Mutating a minibinder against a RES/Xre antitoxin

The target was the antitoxin of a type II RES/Xre toxin-antitoxin system from Sphaerotilaceae.

Target sequence: MPVLPMTPPDQPPQAAAPTVPQVMERQSSYQAFADASRIERIDMVKQGVPARLLVTLADDMHVTRERLYGWLGLARATANRKLKADDRLSQDESERALGMARLVGQVEALVRESGQPEGFDAAQWTAGWLQRPNPALAGRTPGDFMDTADGRDLVASLVAQMQSGAYA

Starting binder sequence: SREELIELFREFYKLFEKELKEAAKENEEGKKLYELFQKVKNGEELSDEELEKLRKGTKTFGKLYLTKDPEYQKLGKKIFKQ

All structures and changes in binding described here were predicted by computation, and none was checked by experiment.

The first step, N27Q, was predicted to make binding much tighter. Asn27, in a binder loop, had only grazed the target's Phe120 and Trp125. Glutamine packed against target Phe120 and Asp121 and hydrogen-bonded to the Asp121 backbone, probably because its extra methylene gave the amide enough reach. The mutation was kept.

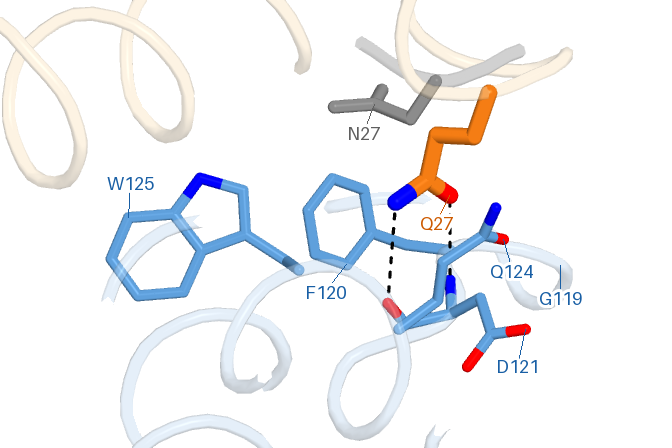
N27Q near target Phe120, Asp121 and Trp125, with the old side chain gray, the new one orange and target residues blue. Here and below, any dashes link polar atoms that lie close in one sampled model; some don't hold up in repeat predictions, and the text doesn't count them.

Y72V/G76I, in the binder's fourth helix, came out far behind in the prediction. Tyr72 had packed against target Tyr167 and hydrogen-bonded to it, while Gly76 lay at its edge. Neither replacement held a steady contact. Losing the tyrosine is a plausible cause, though isoleucine may also have fitted poorly. Both mutations were dropped.

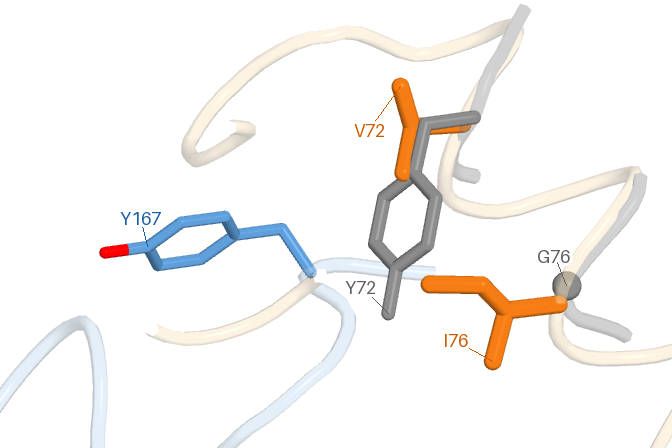
Y72V/G76I beside target Tyr167.

With E26D/E29M/L64I/K77N, predicted binding was essentially unchanged. Asp26 lacked the salt bridge from binder Glu26 to target Arg132, while Met29 added a backbone hydrogen bond to target Gly119. Ile64, in the third helix, still packed on target Phe120 and Trp125 and traded Leu110 for Val111. Position 77 remained marginal. Gains and losses may have cancelled, and the N27Q design stayed in place.

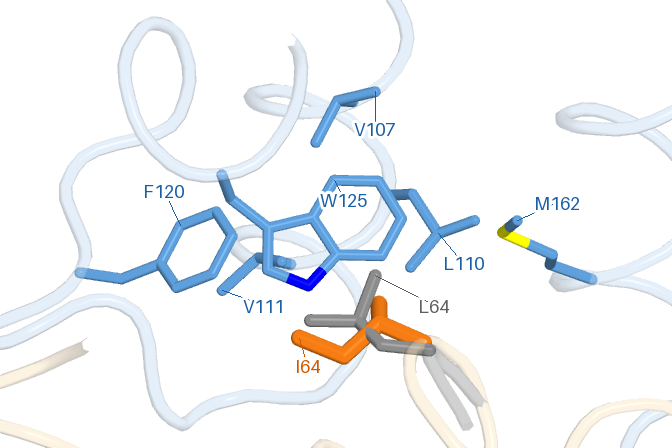
L64I among target Leu110, Val111, Phe120 and Trp125.

Next, E29F/T67N was predicted to bind more tightly. In the binder's second helix, Phe29 packed against target Pro117 and Phe120 and made a backbone hydrogen bond with Gly119. An aromatic ring may suit those nonpolar neighbors better than a glutamate. Asn67 packed on target Met162 as threonine had, and binder Lys32 and Lys53 gained salt bridges to target Glu118. The credit could not be divided, and both mutations were carried forward.

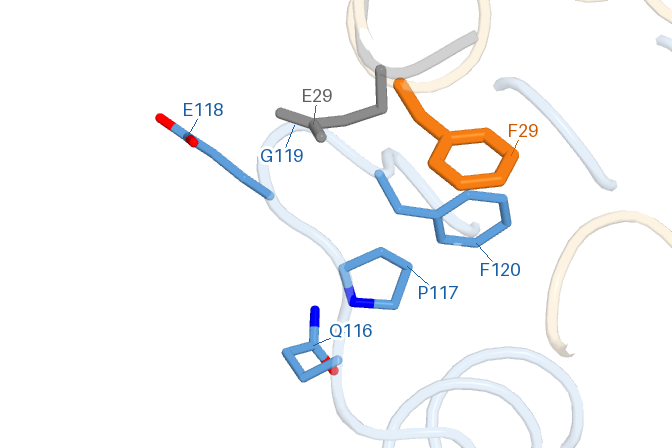
E29F beside the target loop from Gln116 to Phe120.

Predicted binding was sharply reduced by Q27F/E28L. Phe27 lay against target Gln124 and Trp125, giving up the glutamine's contacts with Phe120 and Asp121. Leu28 packed on target Gly119 just as glutamate had. A phenyl ring cannot replace an amide's hydrogen bond, so position 27 was the likelier source of the loss. The pair was discarded.

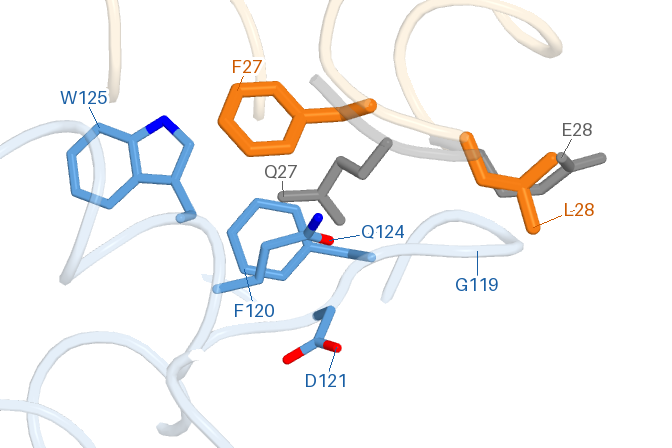
Q27F/E28L near target Gly119, Phe120, Asp121, Gln124 and Trp125.

On its own, E28P was predicted to be harmless. Proline made only slight contact with target Gly119, but binder Phe29 picked up packing there. The glutamate side chain therefore seemed dispensable, although with nothing gained it stayed.

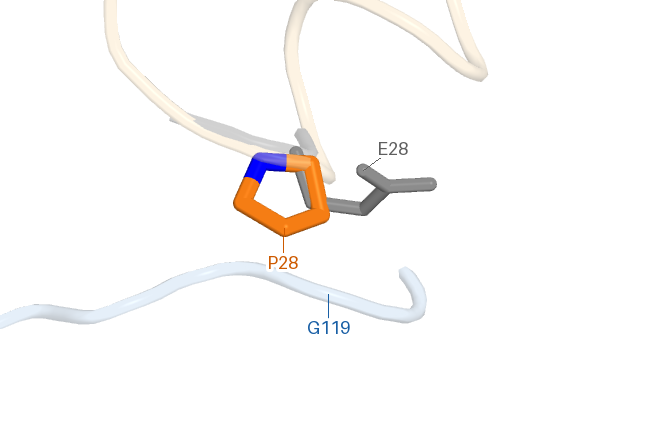
E28P next to target Gly119.

E26S also left predicted binding about where it was. At the end of the binder's first helix, serine lost the salt bridge to target Arg132 but kept the backbone hydrogen bond to Gln124. The salt bridge apparently added little, as is common when charges are exposed to water. Serine was not adopted.

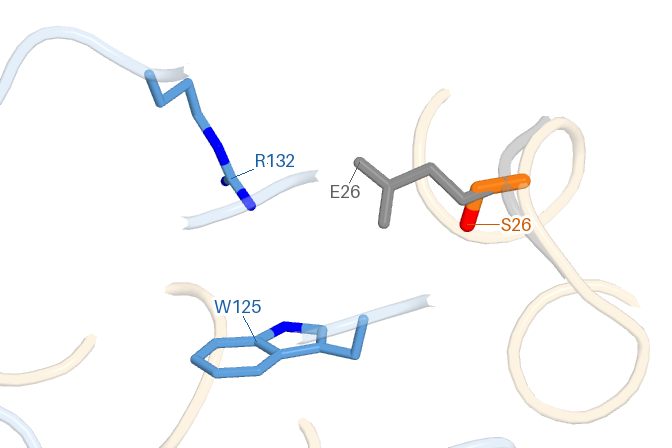
E26S near target Trp125 and Arg132.

L64R/K68Y was predicted to be very harmful, and the variant could not be placed on the target with confidence. Binder Leu64 had packed among target Leu110, Phe120 and Trp125, whereas Lys68 had merely brushed Gln161. Burying a charge in that hydrophobic patch would be costly, which makes the arginine the main suspect. Neither mutation was kept.

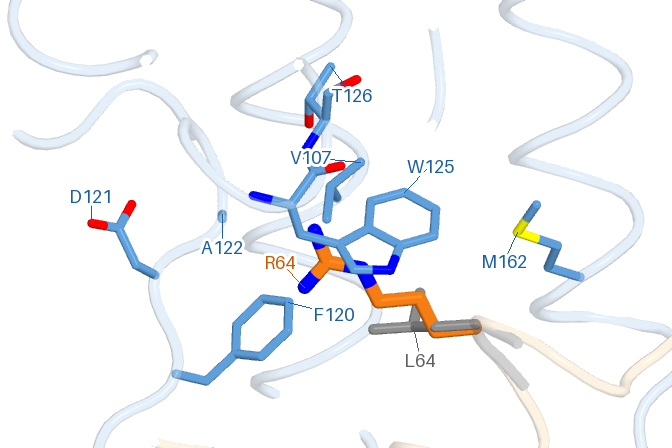
L64R, with the variant laid onto the earlier design's pose, near target Phe120, Trp125 and Met162.

K68H came out ahead in the prediction. The histidine, in the loop after the binder's third helix, had no steady contact with the target, and the lysine had scarcely reached target Gln161. The contacts did not explain the gain, but this became the best design so far.

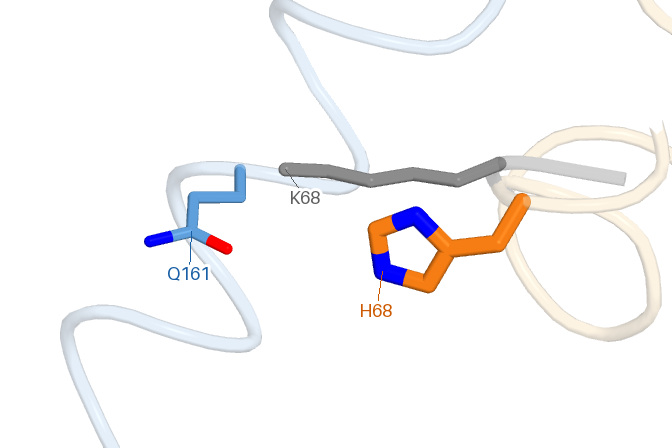
K68H near target Gln161.

E26R/G30A/K63I/F80M improved predicted binding. Binder Lys63 had packed on target Leu110 and hydrogen-bonded to Ser114. Isoleucine gave up that bond and packed against Leu110, Met162 and Ala166, a nonpolar group that plausibly suited it. Arg26 kept the backbone bond to target Gln124, and Met80 packed on target Tyr167 as phenylalanine had. Ala30 made no steady contact, though alanine generally favors a helix more than glycine does. No mutation could be singled out, and all four were carried forward.

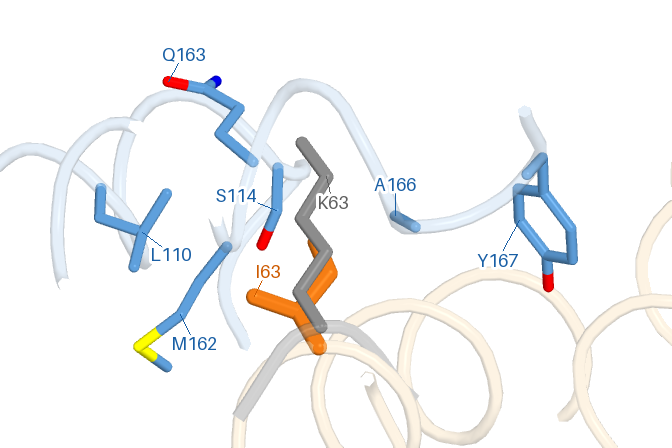
K63I among target Leu110, Ser114, Met162 and Ala166.

The Q27S/I63L variant was predicted to bind far more weakly, and no reliable pose emerged. Serine was probably too short to reach the backbone of target Asp121 as Gln27 did. Leucine, which branches differently from isoleucine, may also have fitted less well against target Leu110 and Met162. Either could have been responsible, and both were rejected.

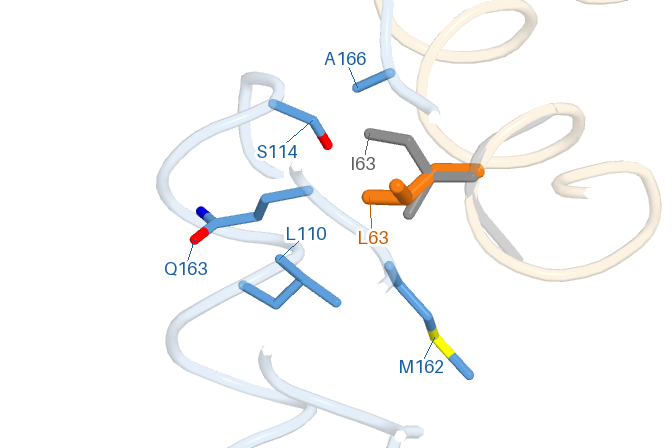
I63L near target Leu110, Met162 and Ala166.

I63K/L64A/N67T/K77Q fell far behind in the prediction. Lys63 recovered its hydrogen bond to target Ser114 but lost the isoleucine's packing. Ala64 made backbone hydrogen bonds to target Trp125 and Arg132, yet packed only on Trp125, leaving Val111 and Phe120. Gln77 lost the lysine's hold on target Ala168, and position 67 changed little. The new polar bonds apparently could not compensate for the thinner hydrophobic center, so the set was dropped.

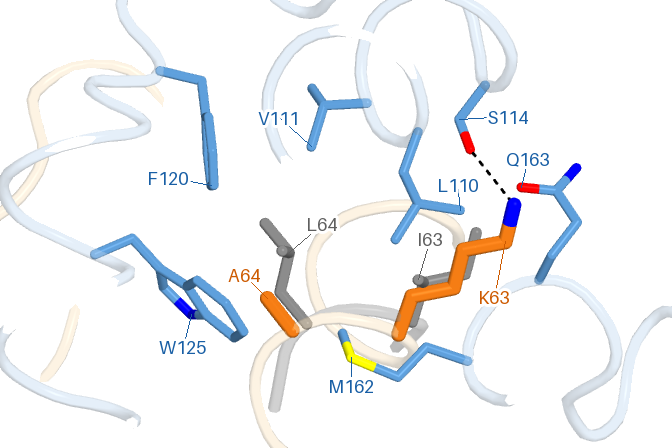
L64A and I63K near target Leu110, Val111, Ser114, Phe120 and Trp125.

With R26Q/F29V, predicted binding was reduced. Gln26 kept the backbone bond to target Gln124. Val29 packed on target Gln116, Gly119 and Phe120, but binder residues 28 and 29 both lost their backbone hydrogen bonds with Gly119. The smaller, beta-branched valine may have seated this stretch less well against the target loop. Arg26 and Phe29 stayed.

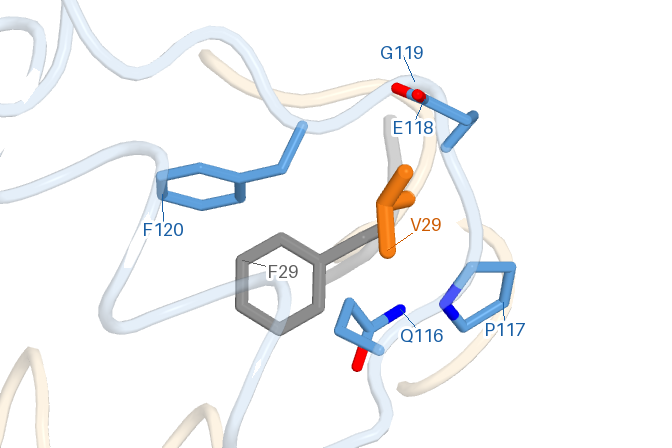
F29V beside target Gln116, Gly119 and Phe120.

A large predicted loss followed F29W/L64V/Y65N/K77Q. Trp29 packed on target Pro117, Gly119 and Phe120 but lacked the backbone bond to Gly119. Val64 reached only target Trp125, Asn65 lost the tyrosine's packing on that same residue, and Gln77 let go of target Ala168. Binder Gln27 also lost its packing on Phe120 and Asp121. The damage could not be pinned on one mutation, and none was retained.

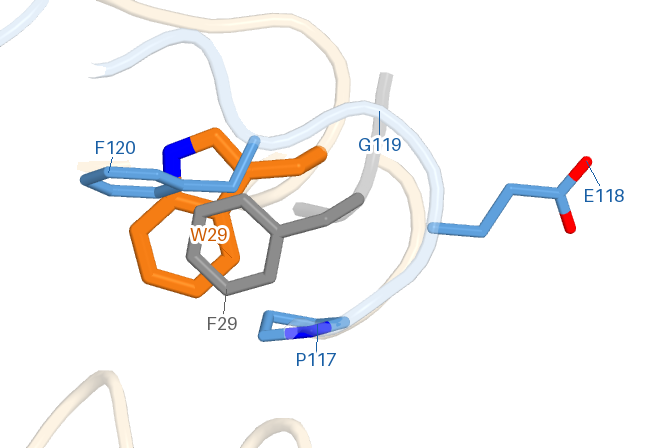
F29W beside target Pro117, Gly119 and Phe120.

E28L/L64G/Y72D/G76Y was predicted to bind much more weakly. Leu28 preserved the contacts with target Gly119, but Gly64 had no side chain to pack on target Val111, Phe120 and Trp125. Asp72 lost the tyrosine's contacts with target Ala166 and Tyr167, and Tyr76 supplied no steady replacement. Stripping two large side chains from the interface probably explained the result, and the variant was set aside.

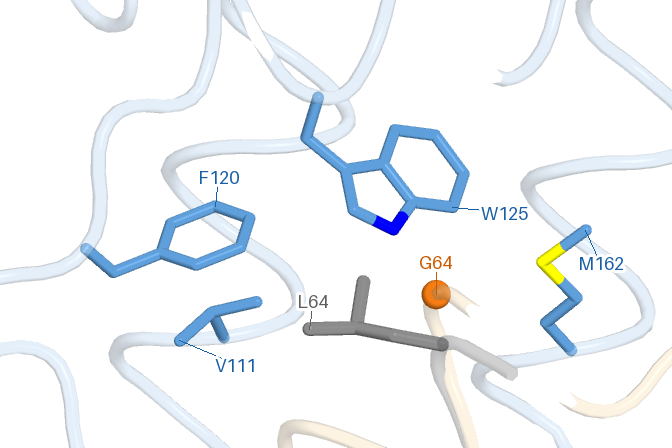
L64G facing target Val111, Phe120, Trp125 and Met162.

L64M made no appreciable difference to predicted binding. Methionine kept the leucine's partners, also reached target Leu110 and Met162, and made a backbone hydrogen bond to Trp125. Elsewhere, binder Gln27, Glu28 and Thr60 each lost a contact. The patch seemed to accept another hydrophobic side chain of similar size without rewarding it, so Leu64 remained.

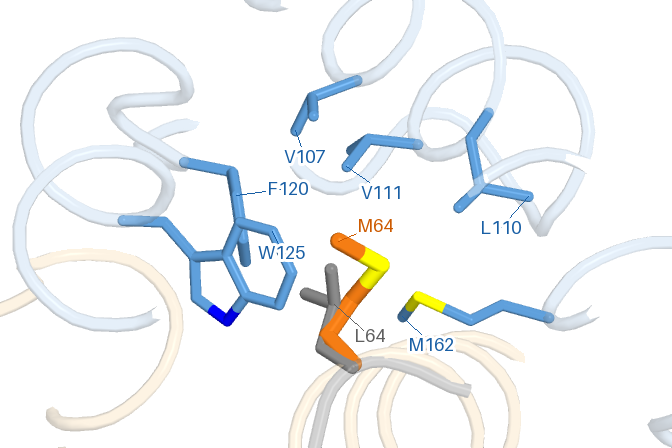
L64M among target Leu110, Val111, Phe120, Trp125 and Met162.

R26E/Q27D/T60P/H68G was predicted to be harmful. Glu26 had no steady contact, and Asp27 lost the glutamine's hold on target Phe120 and Asp121, whose negative charge may have repelled it. Pro60 packed on target Ser114 and Pro117 but lacked the threonine's hydrogen bond to Ser114, and proline could also strain the binder's third helix. Gly68 lost the packing on target Pro135 that His68 showed in the best design so far. All four mutations were dropped.

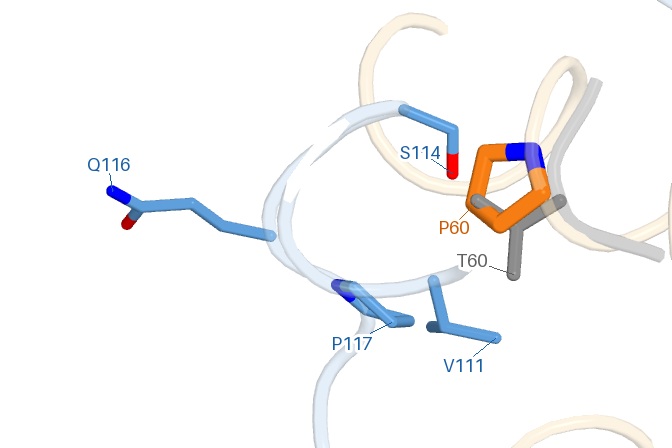
T60P near target Val111, Ser114 and Pro117.

Q27T/F29L/K59D/L64A greatly reduced predicted binding, and the binder was modelled in a different pose. Thr27 now lay against target Asp35, Leu29 against Gln31 and Arg112, and Ala64 against Ala32. Asp59 formed a salt bridge with target Arg52, whereas the lysine had packed on Tyr167. Three residues that had packed on target Phe120 were replaced together, which may have undone the original pose. The variant was discarded.

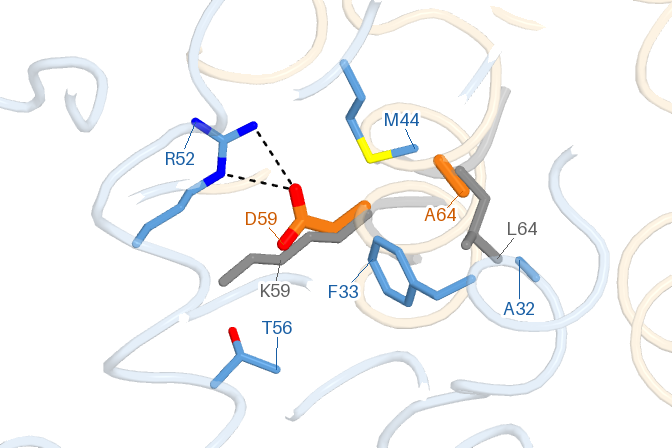
L64A and K59D, with the old binder laid onto the new pose, near target Ala32, Phe33 and Arg52.

The best design overall carried E26R/N27Q/E29F/G30A/K63I/T67N/K68H/F80M. It had a confidently modelled interface and was predicted to bind much more tightly than the starting binder.

Final binder sequence: SREELIELFREFYKLFEKELKEAAKRQEFAKKLYELFQKVKNGEELSDEELEKLRKGTKTFGILYLNHDPEYQKLGKKIMKQ

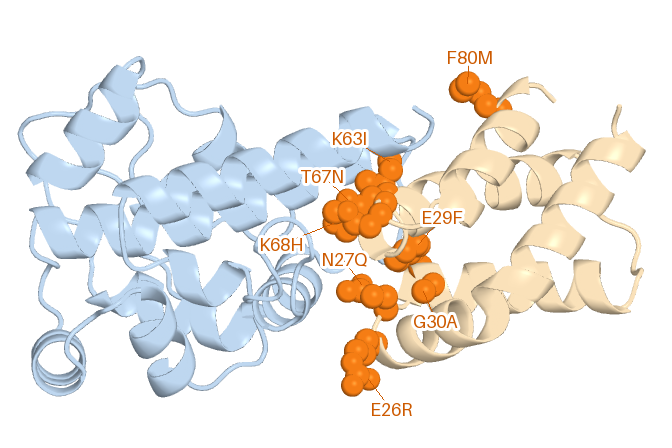
The final complex, with the target pale blue, the binder pale orange and the side chains that differ from the start shown as orange spheres.

The predictions favored a binder that covered the target's hydrophobic patch of Leu110, Val111, Phe120, Trp125 and Met162. Binder position 64 needed a sizable nonpolar side chain: leucine and methionine served about equally, and isoleucine appeared tolerated. Every variant with a smaller or charged residue there was predicted to bind much more weakly, although each carried other mutations too. Ile63 and Tyr65 extended this packing, and Thr60 added a hydrogen bond to target Ser114.

Along the target loop from Gly119 to Asp121, the predictions favored glutamine at binder position 27, the clearest single gain, with its hydrogen bond to the Asp121 backbone. Phe29 beside it arrived in a helpful pair and was not bettered. At the target's C-terminus, they favored keeping binder Tyr72 against Ala166 and Tyr167, supported by Lys77 and Met80. Histidine was preferred to lysine at binder position 68 for unclear reasons, while positions 26 and 28 tolerated quite different side chains. The changes to avoid, by these predictions, were shrinking or charging position 64, replacing Gln27, and removing the ring at position 72.